A tyrosine on a strand, with an isoleucine nearby in the sequence, is the landmark of this site on a phage tail terminator family protein from Anaerotignum. Other strands contribute hydrophobic side chains, and the adjoining loops carry several acidic residues and an arginine. The binder was a helical miniprotein of 72 residues.

Target sequence: MADIGTAVAGFTDILESEFDIPVIDKDIEEDFPRPAFIIQTENITHDRIGLYPHDNFDLEIYYFSPNRYSGYADLYGIMQRIQELLSVDRVTFPDGYMIPTEEQDYALDRKDMTLKVTVNVDMVHPYTEPEGELMEVLNDRIKGYEKEG

Starting binder: GIFREVAEAARRSPEEAIETSQRLAEELRAKRGRSERDKRNIRLLVNAENFARNDPEDGRRFAETLAREFDN

A model of the two together, with the target as the first chain:
């Protein structure tokens, strides 16, 4: 079953497959070796489309350039590569489901030489029918009403 | 409506559902000044394509659900 955690893992796999840059599990505000990626999630919602479970959230990818003085060209290069990865591909989850990556926002911070990529993730999950036993009960009710006529 | 078109395609074949969903999403992407509704519809069309590829029987039902919920 795909969930937010598997979505994060899927994006981690994409970044690690494309870049020789670690994806680290730290807060964005502390010292750590550069270059690095950090992935966060924001604005998580869960509802249903008909019977289909539906998740929507913002996935935030931070890139920290190793050159804090003149890394802006590096930021543009990473941005372009991420654009290519996300505009033609989908995040593949362990259960084989894929999600779209069509809506992306890019922000460059020249003071910290960081790139922030925000991807709105929209996941509609398969609906699992109740077990056949329940369906048989519903069918029997319908047939029963017809016979009373 | 666009989702009814996907649902009709899905009833004919998963391949037609994929092609129809892709075409309609491309048409919405080509619009100047896409609304929030247009953006949501693109996401829903990509989900419909995903179902058609990976879960075609449920994909037909999902496309019909989209038509009921979002076509006007």
């Amino acid at each position: 079953m795909a969930d937010i955690g598997t979505a994060v893992a899927g994006f981690t796999d994409i970044l690690e497959s494309e870049f020789d840059i670690p994806v680290i599990d730290k807060d964005i505000e502390e010292d750590f070796p550069r270059p690095a990626f950090i992935i966060q999630t924001e604005n998580i919602t869960h509802d249903r489309i008909g019977l289909y479970p539906h998740d929507n959230f913002d996935l935030e990818i931070y890139y920290f350039s190793p050159n804090r003085y003149s890394g802006y060209a590096d930021l543009y290069g990473i941005m372009q590569r991420i654009q290519e990865l996300l505009s033609v591909d989908r995040v593949t989850f362990p259960d084989g489901y894929m999600i779209p990556t069509e809506e992306q926002d890019y922000a460059l911070d020249r003071k910290d030489m960081t790139l922030k990529v925000t991807v709105n993730v929209d996941m509609v999950h398969p609906y699992t029918e109740p077990e056949g036993e329940l369906m048989e009960v519903l069918n029997d009710r319908i047939k029963g009403y017809e016979k009373e006529g | 409506g666009i989702f009814r078109e996907v649902a009709e395609a899905a009833r004919r074949s998963p391949e037609e559902a994929i092609e129809t969903s892709q075409r309609l999403a491309e048409e919405l992407r080509a619009k100047r000044g896409r609304s929030e509704r247009d953006k949501r519809n693109i996401r829903l069309l990509v989900n419909a394509e995903n179902f058609a590829r990976n879960d075609p029987e449920d994909g037909r039902r999902f496309a019909e659900t989209l038509a009921r919920e979002f076509d006007n």

All structures and binding outcomes here were predicted by computation, and none was measured. Each mutant was made from, and compared with, the best design so far, called the template.

In the starting model, helix 4 of the binder lay against the landmark tyrosine, Y52, and its neighbor I49. Helix 3 crossed the target's V124 and formed salt bridges with its R90, E103 and D122.

## Mutant 1: N47H

Predicted affinity increased with N47H, in helix 3 of the binder. The asparagine had touched the target's V124 and made hydrogen bonds to that residue's backbone and to D122. Histidine kept the bond to D122, gave up the backbone bond, and rested against P100, M123 and V124. An imidazole combines hydrogen bonding with a flat ring face, which probably suited a spot where an acid borders nonpolar residues. This mutant became the template.

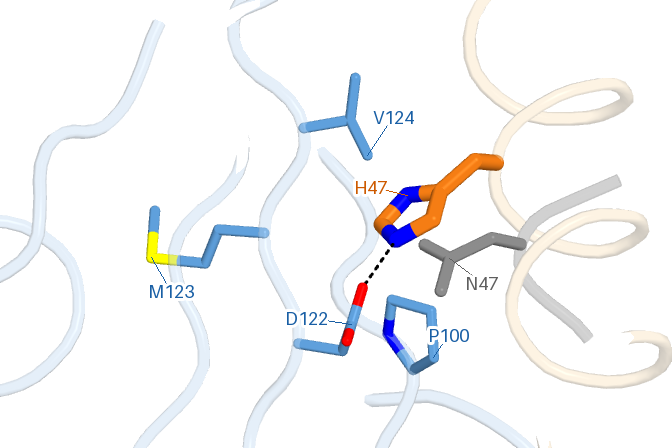
N47H beside the target's P100, D122, M123 and V124, with the old side chain in gray, the new one in orange and target residues in blue. The close-ups each come from a single predicted structure, whose polar contacts are dashed; a bond that most other predictions lack is treated as absent in the text.

## Mutant 2: F62S

F62S, in helix 4, was expected to reduce affinity sharply. The phenylalanine had lain against the target's Y52 and V124. Serine still touched Y52 and made a hydrogen bond to it through the main chain, but did not reach V124. The binder's H47 also moved its hydrogen bond from the side chain of the target's D122 to the backbone. Losing a ring that spanned two hydrophobic residues was the likely cost, and the template kept F62.

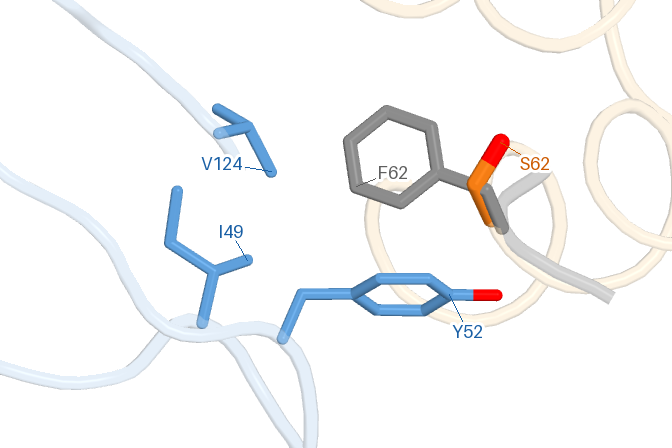
F62S shown with the target's I49, Y52 and V124.

## Mutant 3: E49D

The E49D mutant, changed in helix 3, was predicted to bind better. Either acid formed a salt bridge with the target's R90, but with the shorter aspartate the binder's pose shifted. Its H47 gained a hydrogen bond to the target's Y97, its V46 met I99, and its R43 traded P100 for T101. The binder's R29 lost a contact with the target's D89 but also moved away from the like charge of R90. The benefit seems to have come from this resettling of the interface. The new template carried N47H+E49D.

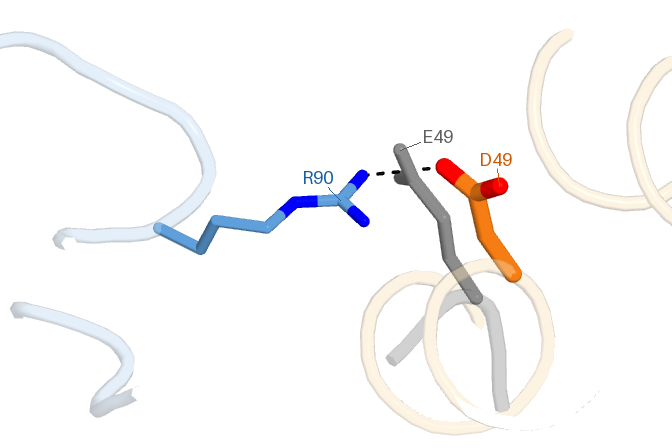
E49D next to the target's R90.

## Mutant 4: V46H

V46H, also in helix 3, was predicted to diminish binding. Valine had nestled against the target's D89, R90 and I99. Histidine retained R90, touched P100 and formed a hydrogen bond with E102, but left D89 and I99. Next door, the binder's H47 lost its packing against the target's Y97 and I99. A larger, more polar side chain apparently fitted this spot less well and disturbed its neighbor. Valine stayed.

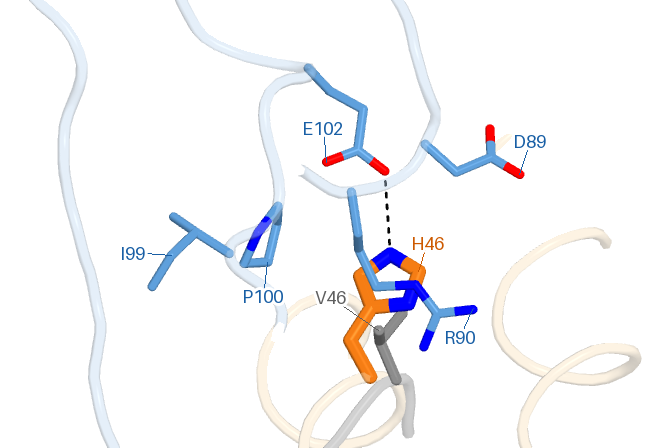
V46H among the target's D89, R90, I99, P100 and E102.

## Mutant 5: R34K

Predicted affinity was essentially unchanged by R34K, in a loop of the binder. Arginine had formed a salt bridge with the target's E102, whereas lysine found no lasting partner. Elsewhere, the binder's R61 paired with the target's E129. The new ion pair may have offset the old one, or both may have been worth little, as is common for salt bridges exposed to water. The change was not carried forward.

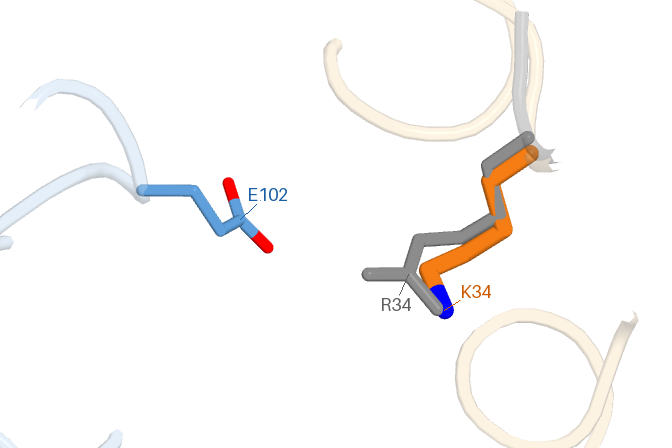
R34K with the target's E102.

## Mutant 6: R61A

With R61A, in helix 4, the binder was predicted to bind about as well as the template. The arginine had only grazed the target's Y52, Y127 and E129, and alanine kept just a faint contact with Y52. The binder's D58 lost its packing and main-chain hydrogen bond to that tyrosine, at no evident cost. The long side chain thus appeared to contribute little, though the template retained it.

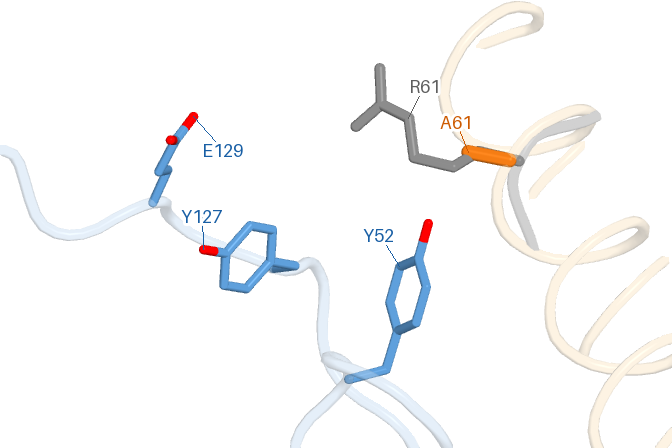
R61A near the target's Y52, Y127 and E129.

## Mutant 7: T65E

Predicted affinity decreased when T65E was introduced in helix 4. Threonine had touched both I49 and Y52 of the target, while glutamate touched only Y52. The binder's F62 lost its main-chain hydrogen bond to the tyrosine. There were gains too, including a contact from F62 to the target's I49 and a hydrogen bond from the binder's E69 to the backbone of the target's G50, but they did not compensate. A carboxylate is costly to strip of water, and it probably suited this hydrophobic patch less than the compact, methyl-bearing threonine. The mutant was set aside.

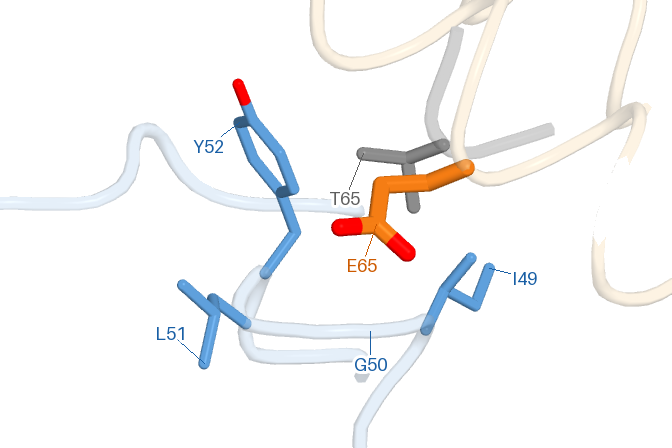
T65E alongside the target's I49, G50, L51 and Y52.

## Mutant 8: F62Y

Adding a hydroxyl to the helix 4 ring, through F62Y, was expected to reduce affinity. Like phenylalanine, tyrosine lay against the target's Y52 and V124 and made a main-chain hydrogen bond to Y52, so the contacts did not explain the decline. One possibility is that the hydroxyl took up room without finding a polar partner. Phenylalanine remained in the template.

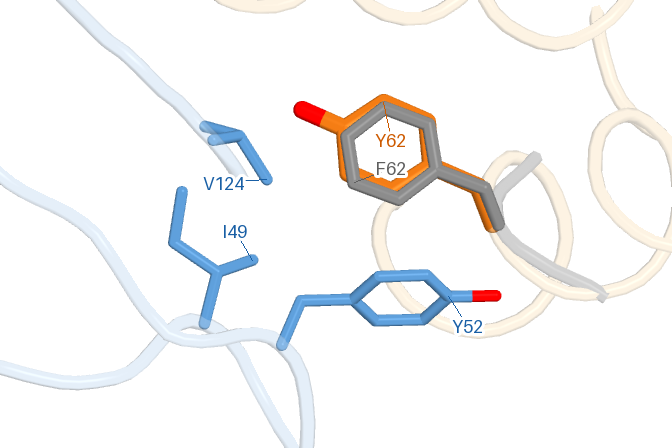
F62Y with the target's I49, Y52 and V124.

## Mutant 9: H47N

H47N, which restored the original helix 3 residue while keeping D49, was predicted to diminish binding greatly. Histidine had by now been hydrogen-bonded to the target's Y97 and D122 and in contact with Y97, I99, M123 and V124. Asparagine held on to D122, I99 and V124 but lost Y97 and M123. The binder's D49 also came close to the like charge of the target's D89. The penalty was more pronounced than the earlier gain from N47H, suggesting that the pose adopted with D49 relied on the histidine. H47 was kept.

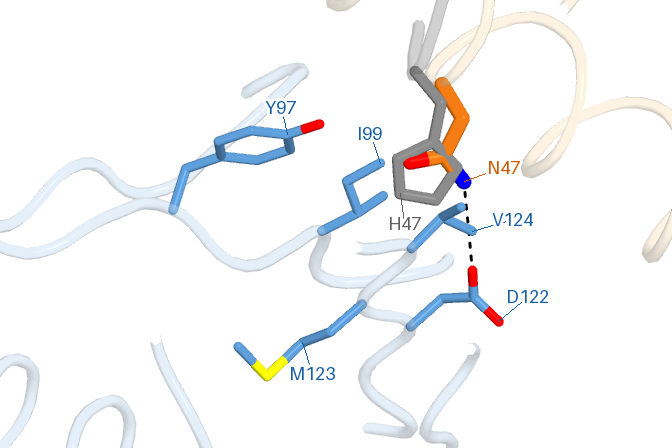
H47N amid the target's Y97, I99, D122, M123 and V124.

## Mutant 10: H47W

The H47W mutant was predicted to bind worse than the template. Tryptophan made broad contact with the target's Y97, P100, D122, M123 and V124. However, it lost I99 and exchanged histidine's hydrogen bonds to Y97 and D122 for a bond to the D122 backbone. Salt bridges from the binder's R29 and R34 were rearranged as well. The decline was milder than with asparagine, so an aromatic ring probably preserved some of the packing, even if the bulky indole could not reproduce the polar geometry. The template was unchanged.

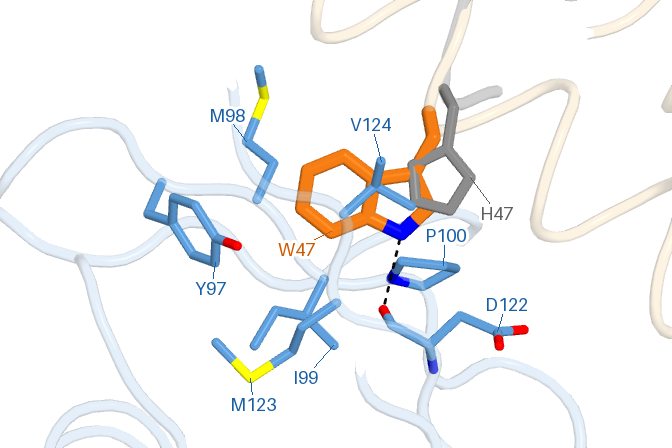
H47W with the target's Y97, M98, I99, P100, D122, M123 and V124.

## Mutant 11: F70Y

F70Y, near the binder's C terminus in helix 4, left predicted affinity about where it was. Both rings rested on the target's I49. In contrast to position 62, this position tolerated a hydroxyl, perhaps because it could point into solvent. With no clear gain, the change was not adopted.

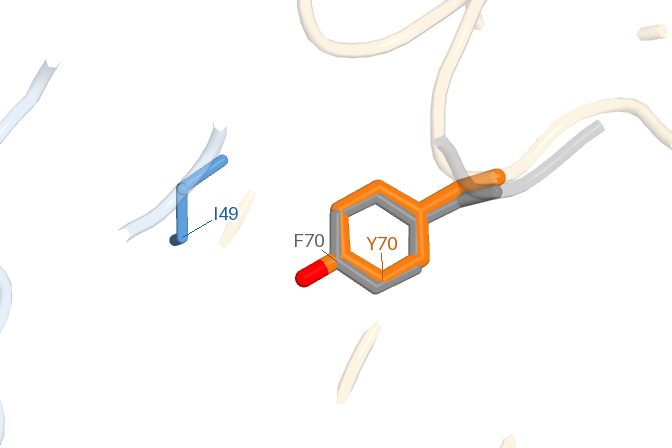
F70Y against the target's I49.

## Mutant 12: F62W

Enlarging the helix 4 ring with F62W decreased predicted affinity. Tryptophan kept phenylalanine's contacts with the target's Y52 and V124, including the main-chain hydrogen bond, and additionally reached I49. In helix 3, the binder's V46 lost touch with the target's R90. The extra contact therefore brought no net benefit. Taken with serine and tyrosine, this suggested a space best matched by a plain phenyl ring, and F62 stayed.

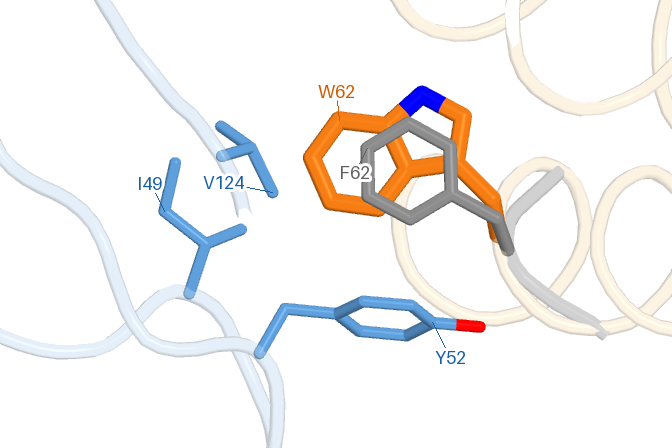
F62W with the target's I49, Y52 and V124, the old binder laid onto the new pose.

## Mutant 13: F51L

F51L, in helix 3, was expected neither to enhance nor to reduce affinity appreciably. Phenylalanine had contacted the target's Y52, V124, H125 and P126, of which leucine kept Y52 and P126. Other contacts were reshuffled: the binder's R43 lost its salt bridge to the target's D122, for example, while the binder's F62 reached I49. A smaller hydrophobic residue seemed sufficient here, possibly helped by such adjustments. The template kept F51.

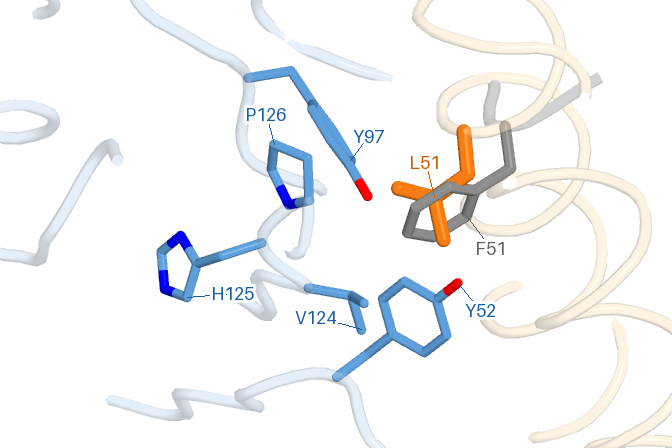
F51L beside the target's Y52, Y97, V124, H125 and P126.

## Mutant 14: D58N

Predicted binding held steady with D58N, in helix 4. Aspartate and asparagine each touched the target's Y52 and formed hydrogen bonds to it through both side chain and main chain. Some contacts changed elsewhere, including loss of the salt bridge between the binder's R29 and the target's D89. Because an amide can also accept a hydrogen bond from a tyrosine, the negative charge was apparently dispensable. The change was not taken up.

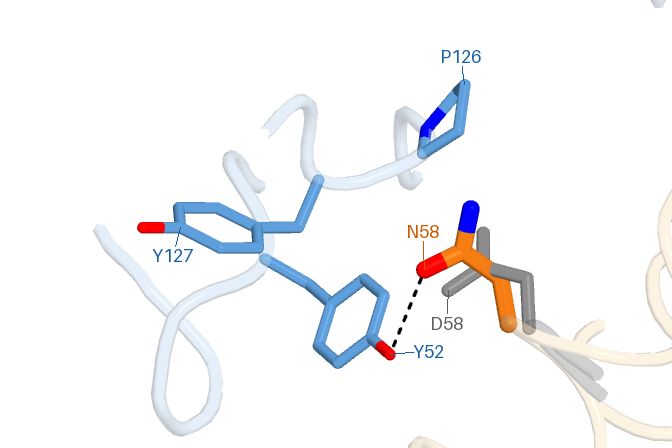
D58N with the target's Y52, P126 and Y127, the old binder superposed on the new pose.

## Mutant 15: V46K

For V46K, in helix 3, predicted affinity decreased. Lysine touched the target's D89 and P100 and formed hydrogen bonds to the backbone of D89 and T101, but gave up valine's contacts with R90 and I99. The binder's R43 also left the target's T101, and its D58 loosened its hold on Y52. As with histidine, new hydrogen bonds came at the expense of I99, which pointed to a preference for a compact nonpolar residue. V46 was retained.

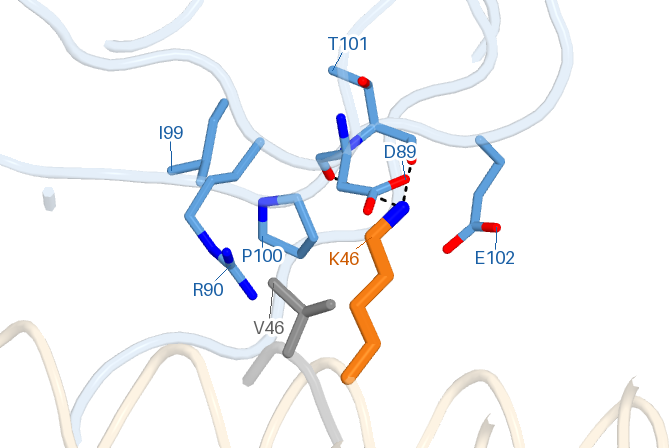
V46K among the target's D89, R90, I99, P100, T101 and E102.

## Mutant 16: H47L

A large drop in affinity was predicted for H47L, in helix 3. Leucine touched only the target's V124, losing histidine's hydrogen bonds to Y97 and D122 and its packing against Y97, I99 and M123. The binder's N50 and F51 also parted from the target's Y97 and H125, respectively. Hydrophobicity alone evidently did not serve here. Leucine offered neither a flat ring nor polar atoms, asparagine lacked the ring, and tryptophan was probably too large. Histidine remained.

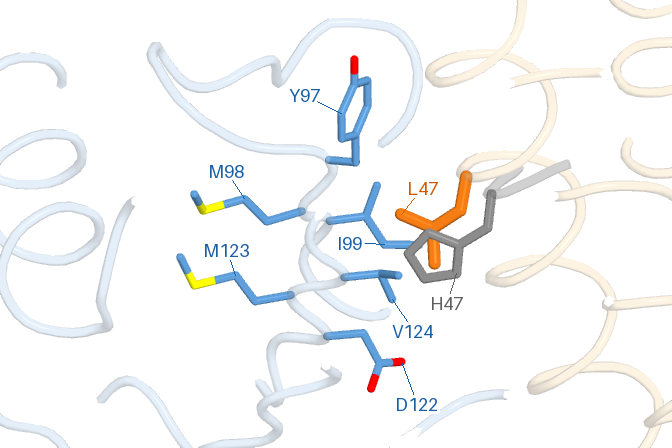
H47L with the target's Y97, M98, I99, D122, M123 and V124.

## The resulting design

The best design overall was N47H+E49D. It was predicted to bind far better than the starting binder, and its interface was modelled with confidence.

Final binder: GIFREVAEAARRSPEEAIETSQRLAEELRAKRGRSERDKRNIRLLVHADNFARNDPEDGRRFAETLAREFDN

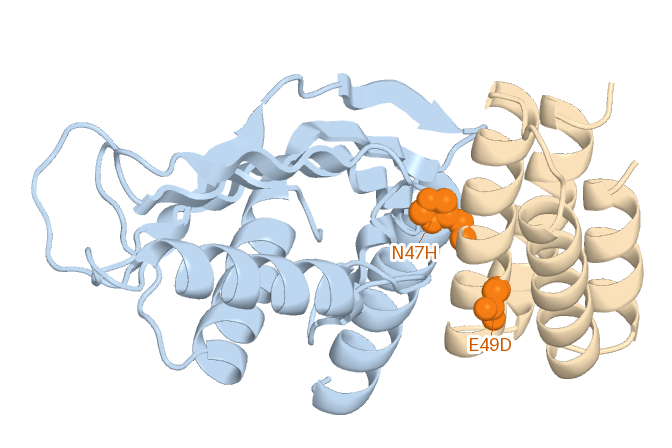
The whole final complex, with the target in pale blue, the binder in pale orange and the side chains that differ from the start as orange spheres.

## What the target asks of a binder

The predictions favored an interface built on binder positions 47 and 62. At 47 they favored histidine, which could bond to the target's Y97 and D122 while lying against I99, M123 and V124. At 62 they favored phenylalanine, spanning the target's Y52 and V124. In support, they preferred a short acid at 49 facing the target's R90, a compact valine at 46 against I99, and threonine at 65 beside the target's I49 and Y52.

There was more latitude elsewhere. Binder position 51 accepted leucine, 58 an amide and 70 tyrosine, and neither arginine at 34 or 61 appeared essential when replaced singly. The changes to avoid were asparagine, leucine or tryptophan at 47, a smaller or larger ring substitute at 62, bulky polar residues at 46, and glutamate at 65. At the central positions, predicted affinity depended on a close match of size and polarity, and extra contacts did not make up for a poorer fit.